The target is a DUF1488 domain-containing protein from Pseudomonadota.

Target sequence: MSLASTSPPITAQAAQADSIGYLALTFVGKRLPLQVLRSAAGYYIGTFDDHDGPCSRESFEYFPSRDAAAKALATGAWTQRSHP

Starting nanobody, numbered sequentially along the chain: EVQLVESGGGVVQPGGSLRLSCAASGFTLSDYMMYWYRQAAGIERELIAAIISQGILIYVDSVKGRFTISRDNSENTMYLQMNSLRAEDTGLYYCARSSRPLGESYSLSKIEFSWGQGTLVTVSS

Predicted structure:
């Protein structure tokens, strides 16, 4: 009975609706929650793996502050990168 | 030796259908994340569909509902069924394999897929 378990197919929109990283899922195979992370270039929306550390940068934008990134994440006002 | 061989491309009218195949050798297809990409003239390759961990299917918005990715493990072959084809779907279609098996970690900054040679799809009236 194979079935097809199939979960519904996933798009970038579906991943964002579930607050998970689309690039982490697609290219690493991990469901990781979207969160605000920091790099030398600024704050961004990405994913973090408890074992391996920062996993993916999901937003195209870098934000000037943690609050700006958090607001973008909460409101969806950010652009999903289509490739790593 | 790892090999990926795409086939099934051809010329088709808008609204038509094609089924692409990606025959894999040198590895077991179900042990890896597998991808279909396409490349139109003058554009970088773009992801269109994938089968990843736990059999999860990924599609980009432009093909969702029209394309179906699947695989047959007994034939070690992945497929892309393309329906309702449009002129914008014209391009060279590649299958690709993740650099590491399912369950292994690797950095997104060093993605090194194994690629096939591609099969040409032309959608024209």
């Amino acid at each position: 009975m194979s079935l097809a378990s199939t979960s519904p197919p996933i798009t970038a929109q579906a991943a964002q609706a579930d607050s998970i990283g689309y690039l982490a899922l697609t290219f690493v195979g991990k469901r990781l929650p979207l969160q605000v992370l920091r790099s030398a270039a600024g704050y961004y929306i990405g994913t973090f793996d408890d074992h391996d550390g920062p996993c993916s940068r999901e937003s195209f934008e870098y934000f000037p502050s943690r609050d700006a990134a958090a607001k973008a994440l909460a409101t969806g006002a950010w652009t999903q990168r289509s490739h790593p | 030796e790892v090999q990926l061989v795409e086939s099934g491309g051809g010329v088709v009218q808008p609204g038509g259908s094609l089924r692409l195949s990606c025959a894999a050798s040198g590895f077991t297809l179900s042990d890896y994340m597998m991808y279909w990409y396409r490349q139109a003239a003058g554009i970088e390759r773009e992801l269109i569909a994938a089968i990843i961990s736990q059999g999860i299917l990924i599609y980009v918005d432009s093909v969702k509902g029209r394309f179906t990715i699947s695989r047959d493990n007994s034939e070690n072959t992945m497929y892309l069924q393309m329906n309702s084809l449009r002129a914008e779907d014209t391009g060279l279609y590649y299958c690709a394999r993740s650099s590491r098996p399912l369950g292994e970690s690797y950095s997104l900054s060093k993605i090194e897929f194994s690629w096939g040679q591609g099969t040409l799809v032309t959608v024209s009236s």

Every structure and binding outcome here is a computational estimate, and none has been measured.

## Variant 1: S53T and S107T

We begin with the binder's S53, in CDR2, which hydrogen-bonds to the backbone of target G29, and S107, in CDR3, which has no steady contact. Making both threonine leaves predicted binding about the same. T53 keeps its bond, T107 meets target C55, and binder L108 gains contacts with L23 and C55, apparently to little effect. The starting design remains our parent.

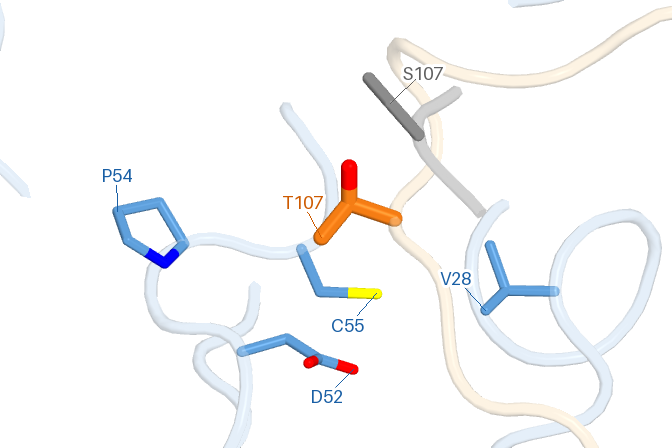
S107T near target V28, D52, P54 and C55, with the old side chain gray, the new one orange and target residues blue. The close-ups each come from a single predicted structure, whose polar contacts are dashed; only those that persist from model to model count as bonds in the text.

## Variant 2: I56E and I58L

Both CDR2 isoleucines touch target I10, and I58 also reaches Y22 and L25. Together, these changes are predicted to diminish binding sharply. E56 forms a salt bridge with target R31, while L58 trades L25 for T26. A charge beside hydrophobic I10 may be costly, or leucine may fit poorly; we cannot separate the two.

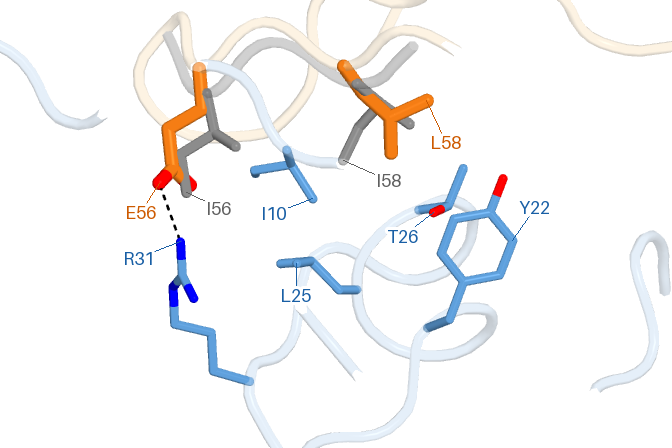
I56E and I58L with target I10, Y22, L25, T26 and R31.

## Variant 3: S107T

Now take S107T alone, where the serine has no lasting partner. Expected affinity hardly moves, and the parent stays. T107 again meets target C55, and its neighbors Y106 and L108 add backbone hydrogen bonds to target K30 and C55. Notice that extra contacts need not make a better design.

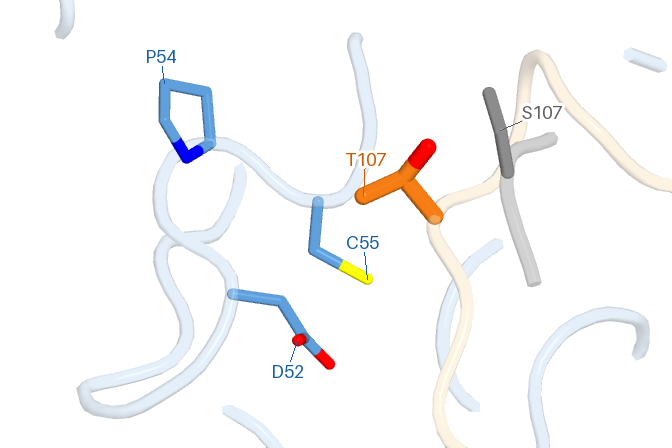
S107T beside target D52, P54 and C55.

## Variant 4: I52T and L102I

I52 in CDR2 lies against target L25 and T26, while L102 in CDR3 has no steady contact. This pair is expected to reduce affinity greatly. The binder can no longer be placed reliably, so we have no new contacts to read. A smaller, more polar residue at 52 plausibly weakens the hydrophobic fit, though that change is not isolated.

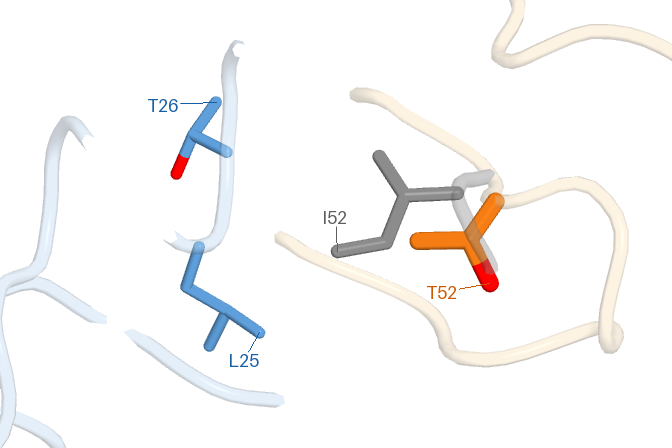
I52T laid onto the parent's pose, with target L25 and T26.

## Variant 5: M33N and L57A

M33 in CDR1 rests on target V28, and L57 in CDR2 pairs its backbone with that of target I10. Predicted binding is much diminished. A57 keeps the backbone bond, but N33 only grazes target T26 through G29. Binder I52, S53 and L108 also lose contacts along that stretch, so the missing methionine is the likelier cause.

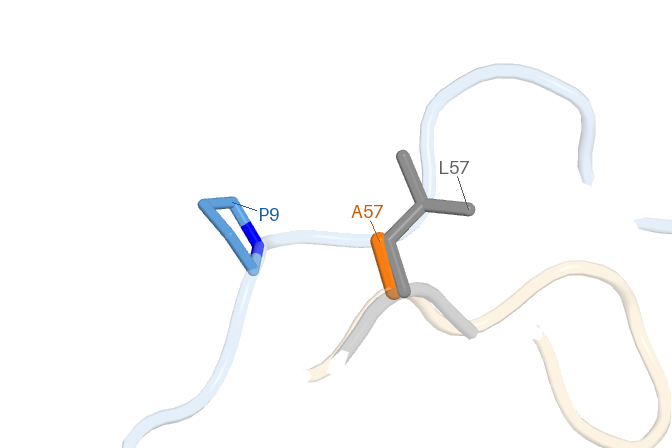
L57A beside target P9.

## Variant 6: S105K and L108I

In CDR3, S105 hydrogen-bonds to target D52, and L108 nestles among target F27, V28, S56 and P84. We expect these changes to reduce affinity substantially. Yet K105 makes a salt bridge with D52, and I108 keeps the leucine's partners and adds L23. Binder Y106 loses its bond to the F27 backbone, but the contacts do not clearly explain so large a drop.

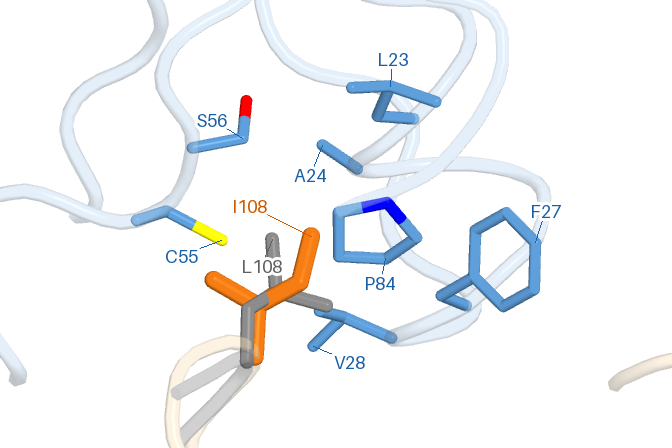
L108I among target L23, A24, F27, V28, C55, S56 and P84.

## Variant 7: I58L and Y59R

Back in CDR2, I58 touches target I10, Y22 and L25, while Y59 lies on P9 and bonds backbone to backbone with I10. The variant is predicted to diminish binding severely. L58 takes over the tyrosine's contacts, R59 merely brushes target Y22 and S82, and binder K64 loses target T11. This suggests that the strand has slipped out of register.

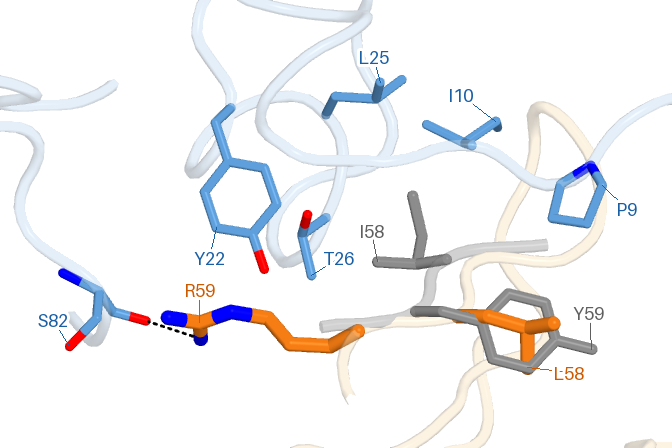
I58L and Y59R with target P9, I10, Y22, L25, T26 and S82.

## Variant 8: R100G

R100 in CDR3 makes no consistent contact with the target. With glycine there, predicted binding is essentially unchanged, so the arginine seems dispensable, though we keep the parent. Binder Y106 loses its bond to target F27 here too, which argues against that loss alone explaining variant 6.

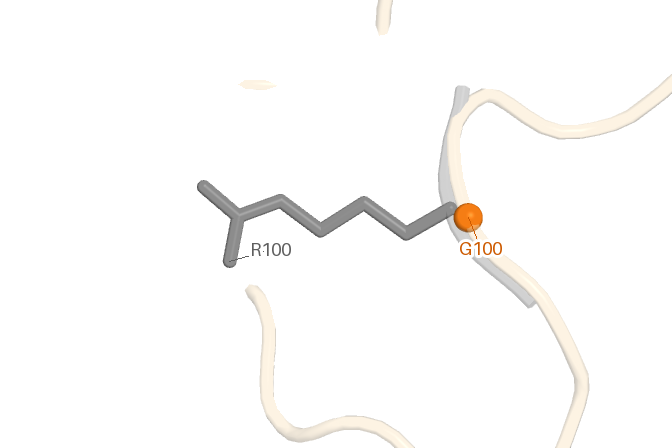
R100G, with no target residue close enough to draw.

## Variant 9: I52N and I58L

Between them, these CDR2 isoleucines cover target I10, Y22, L25 and T26. Replacing them is expected to reduce affinity greatly, and no dependable binding arrangement emerges. Polar asparagine probably suits this largely hydrophobic patch poorly. But every variant carrying I58L has fared badly, so either change could be responsible.

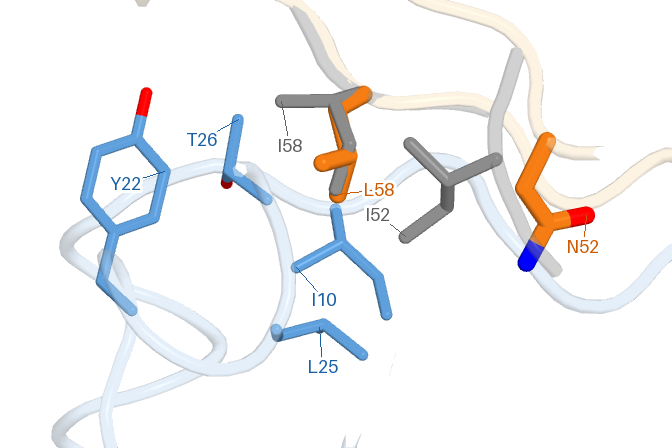
I52N and I58L laid onto the parent's pose, with target I10, Y22, L25 and T26.

## Variant 10: I111P

I111 in CDR3 leans against target F27. Proline here is enough to diminish predicted binding drastically, leaving the binder's placement uncertain. Proline restricts the backbone and lacks an amide hydrogen, so it may distort the loop that surrounds F27.

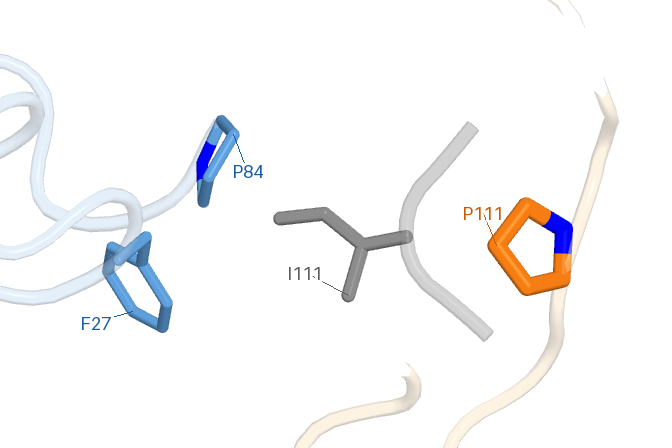
I111P laid onto the parent's pose, with target F27 and P84.

## Variant 11: S53T and L102I

Recall that S53 bonds to the backbone of target G29, and L102 has no regular partner. This combination is predicted to boost binding, and it becomes the parent. T53 now rests against G29 without the hydrogen bond, while I102 still makes no steady contact. Threonine's extra methyl may improve the fit, or isoleucine may shape CDR3. Neither is tested alone, and S53T brought no gain alongside S107T.

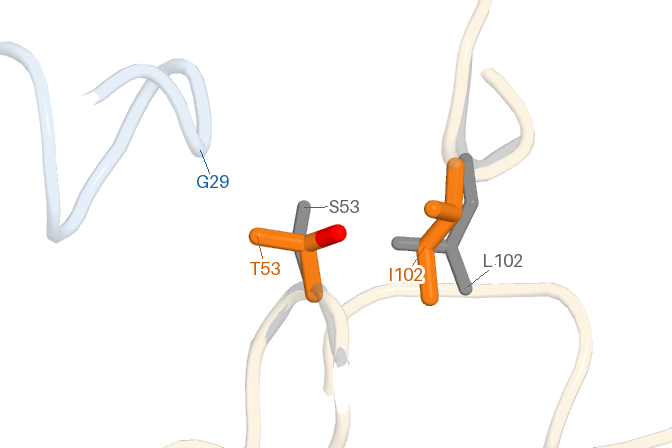
S53T and L102I, with target G29.

## Variant 12: S107T

On this new parent, S107 still lacks a stable contact. Changing it to threonine has no appreciable effect on expected affinity. T107 touches target C55, which seems to add little by itself, and the change is not kept.

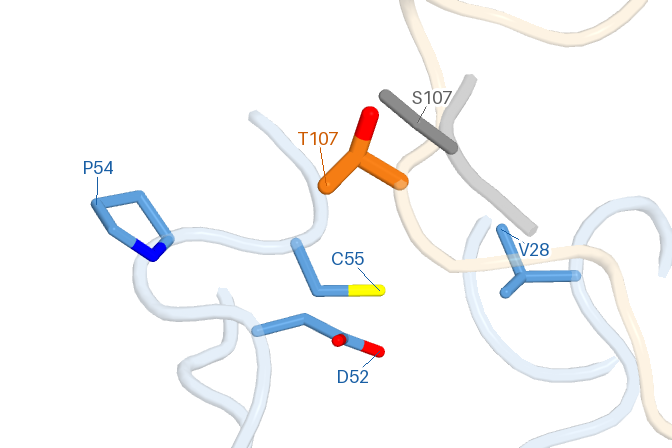
S107T near target V28, D52, P54 and C55.

## Variant 13: S105E

In the current parent, S105 only skims target D52. Glutamate leaves predicted binding about level, so serine stays. E105 makes glancing contact with target V28 and K30, while binder Y37 and D61 pick up target H83 and Q13. The charge may be tolerated because it is hardly engaged.

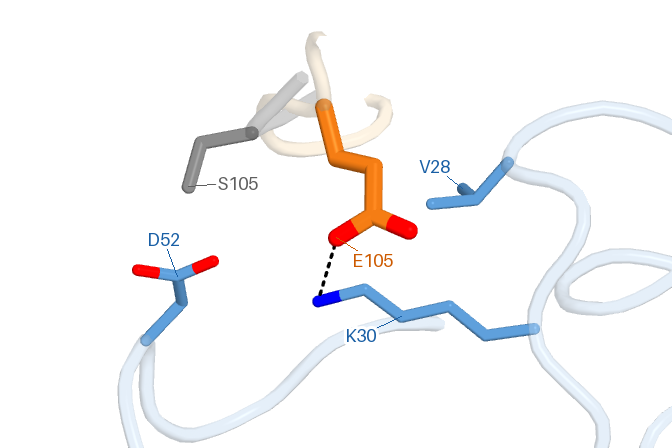
S105E with target V28, K30 and D52.

## Variant 14: S107T and I111V

Here S107 has no steady partner, and I111 touches target F27 and P84. The pair is expected to enhance affinity, and we carry both forward. T107 meets C55, and V111 keeps F27 but leaves P84. Binder M33 also reaches target G29, and S105 bonds to K30. Since S107T alone was neutral on this parent, valine appears to matter, alone or with T107, perhaps by letting the loop settle more snugly.

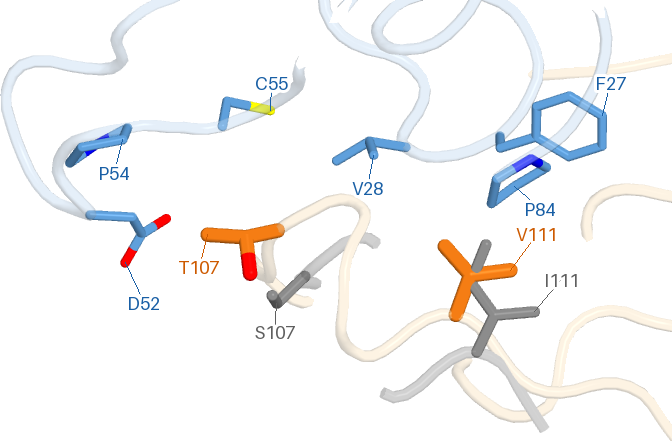
S107T and I111V with target F27, V28, D52, P54, C55 and P84.

## Variant 15: I58W and Y59V

I58 now contacts target I10 and T26, and Y59 still holds P9 and the I10 backbone. These changes strongly diminish predicted binding, and the modelled complex is too uncertain to interpret. Tryptophan may crowd the site, while valine gives up the ring that lay against P9.

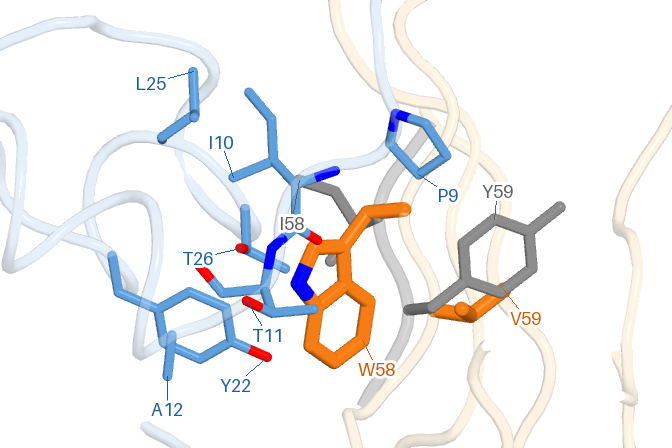
I58W and Y59V laid onto the parent's pose, with target P9 through A12, Y22, L25 and T26.

## Variant 16: S105K and F113M

In CDR3, S105 hydrogen-bonds to target K30 and D52, and F113 sits against target F27. Expected affinity is heavily reduced, with no trustworthy placement of the binder. Lysine could be repelled by K30, or methionine could be a poor substitute for an aromatic ring beside F27.

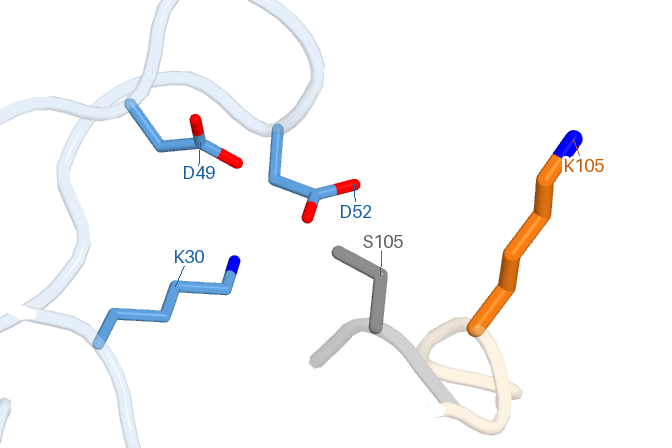
S105K laid onto the parent's pose, with target K30, D49 and D52.

## Variant 17: S98N

S98, near the start of CDR3, has no persistent target contact. Asparagine here is predicted to boost binding, and it joins the parent. N98 hydrogen-bonds to the backbone of target F27, and the binder's framework residue D61 gains a bond to Q13. The longer side chain probably reaches a backbone group that serine could not.

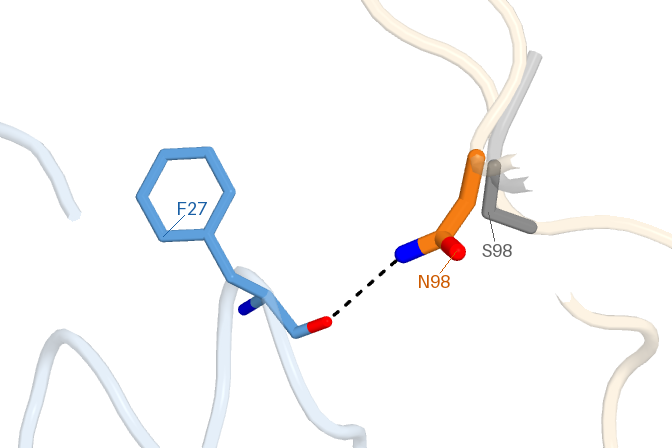
S98N beside target F27.

## Variant 18: Y35K and S105R

Y35 in CDR1 lies against target T26 and F27 and bonds to the T26 backbone, while S105 bonds to K30 and D52. We expect this variant to reduce affinity sharply, and it yields no reliable structure of the complex. Lysine may put a charge where a ring fitted, and arginine may crowd or repel K30. Neither change is kept.

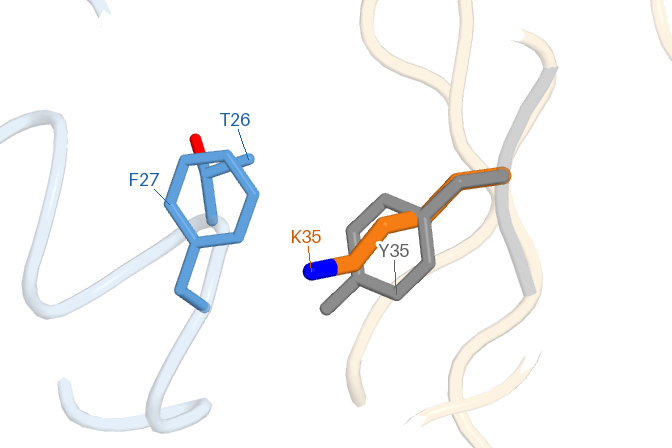
Y35K laid onto the parent's pose, with target T26 and F27.

## What the predictions favor

The best design overall is variant 17, carrying S53T, S98N, L102I, S107T and I111V. Together, these changes are predicted to boost binding greatly over the start.

Final sequence: EVQLVESGGGVVQPGGSLRLSCAASGFTLSDYMMYWYRQAAGIERELIAAIITQGILIYVDSVKGRFTISRDNSENTMYLQMNSLRAEDTGLYYCARNSRPIGESYTLSKVEFSWGQGTLVTVSS

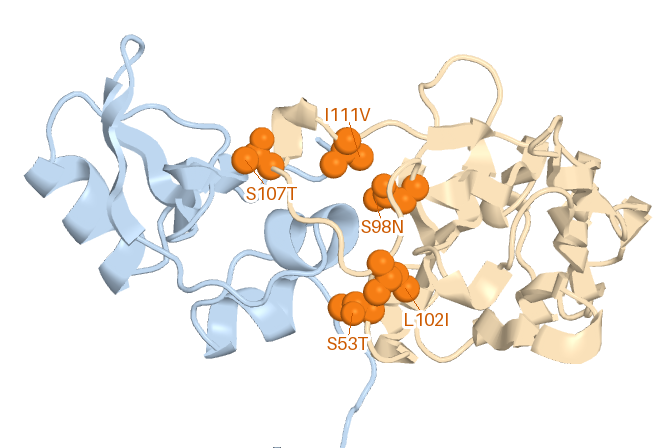
The whole final complex, with the target pale blue, the binder pale orange and side chains that differ from the start as orange spheres.

So what does this target want? The predictions favor surrounding its F27 and V28 with hydrophobic and aromatic side chains, here the binder's M33, Y35, L108, V111 and F113. They also favor hydrogen bonds to the nearby target backbone, from Y35, Y106 and especially N98, whose benefit we saw in isolation.

In CDR2, they favor keeping isoleucines at 52, 56 and 58, by the patch around target I10, Y22, L25 and T26. They also favor Y59 against P9, with the backbones of 57 and 59 paired to I10. T53 with I102, and V111 with T107, are supported as pairs. At 105, serine suits target K30 and D52, and glutamate is tolerated.

The clearest thing to avoid is proline at 111. The other warnings come from paired changes and are less certain: polar or charged replacements at the hydrophobic contacts, reshaped side chains at 58, 59, 108 or 113, and positive charge at 105. Neither new salt bridge rescued its variant, so the predictions seem to favor preserving shape and backbone pairing over adding charge.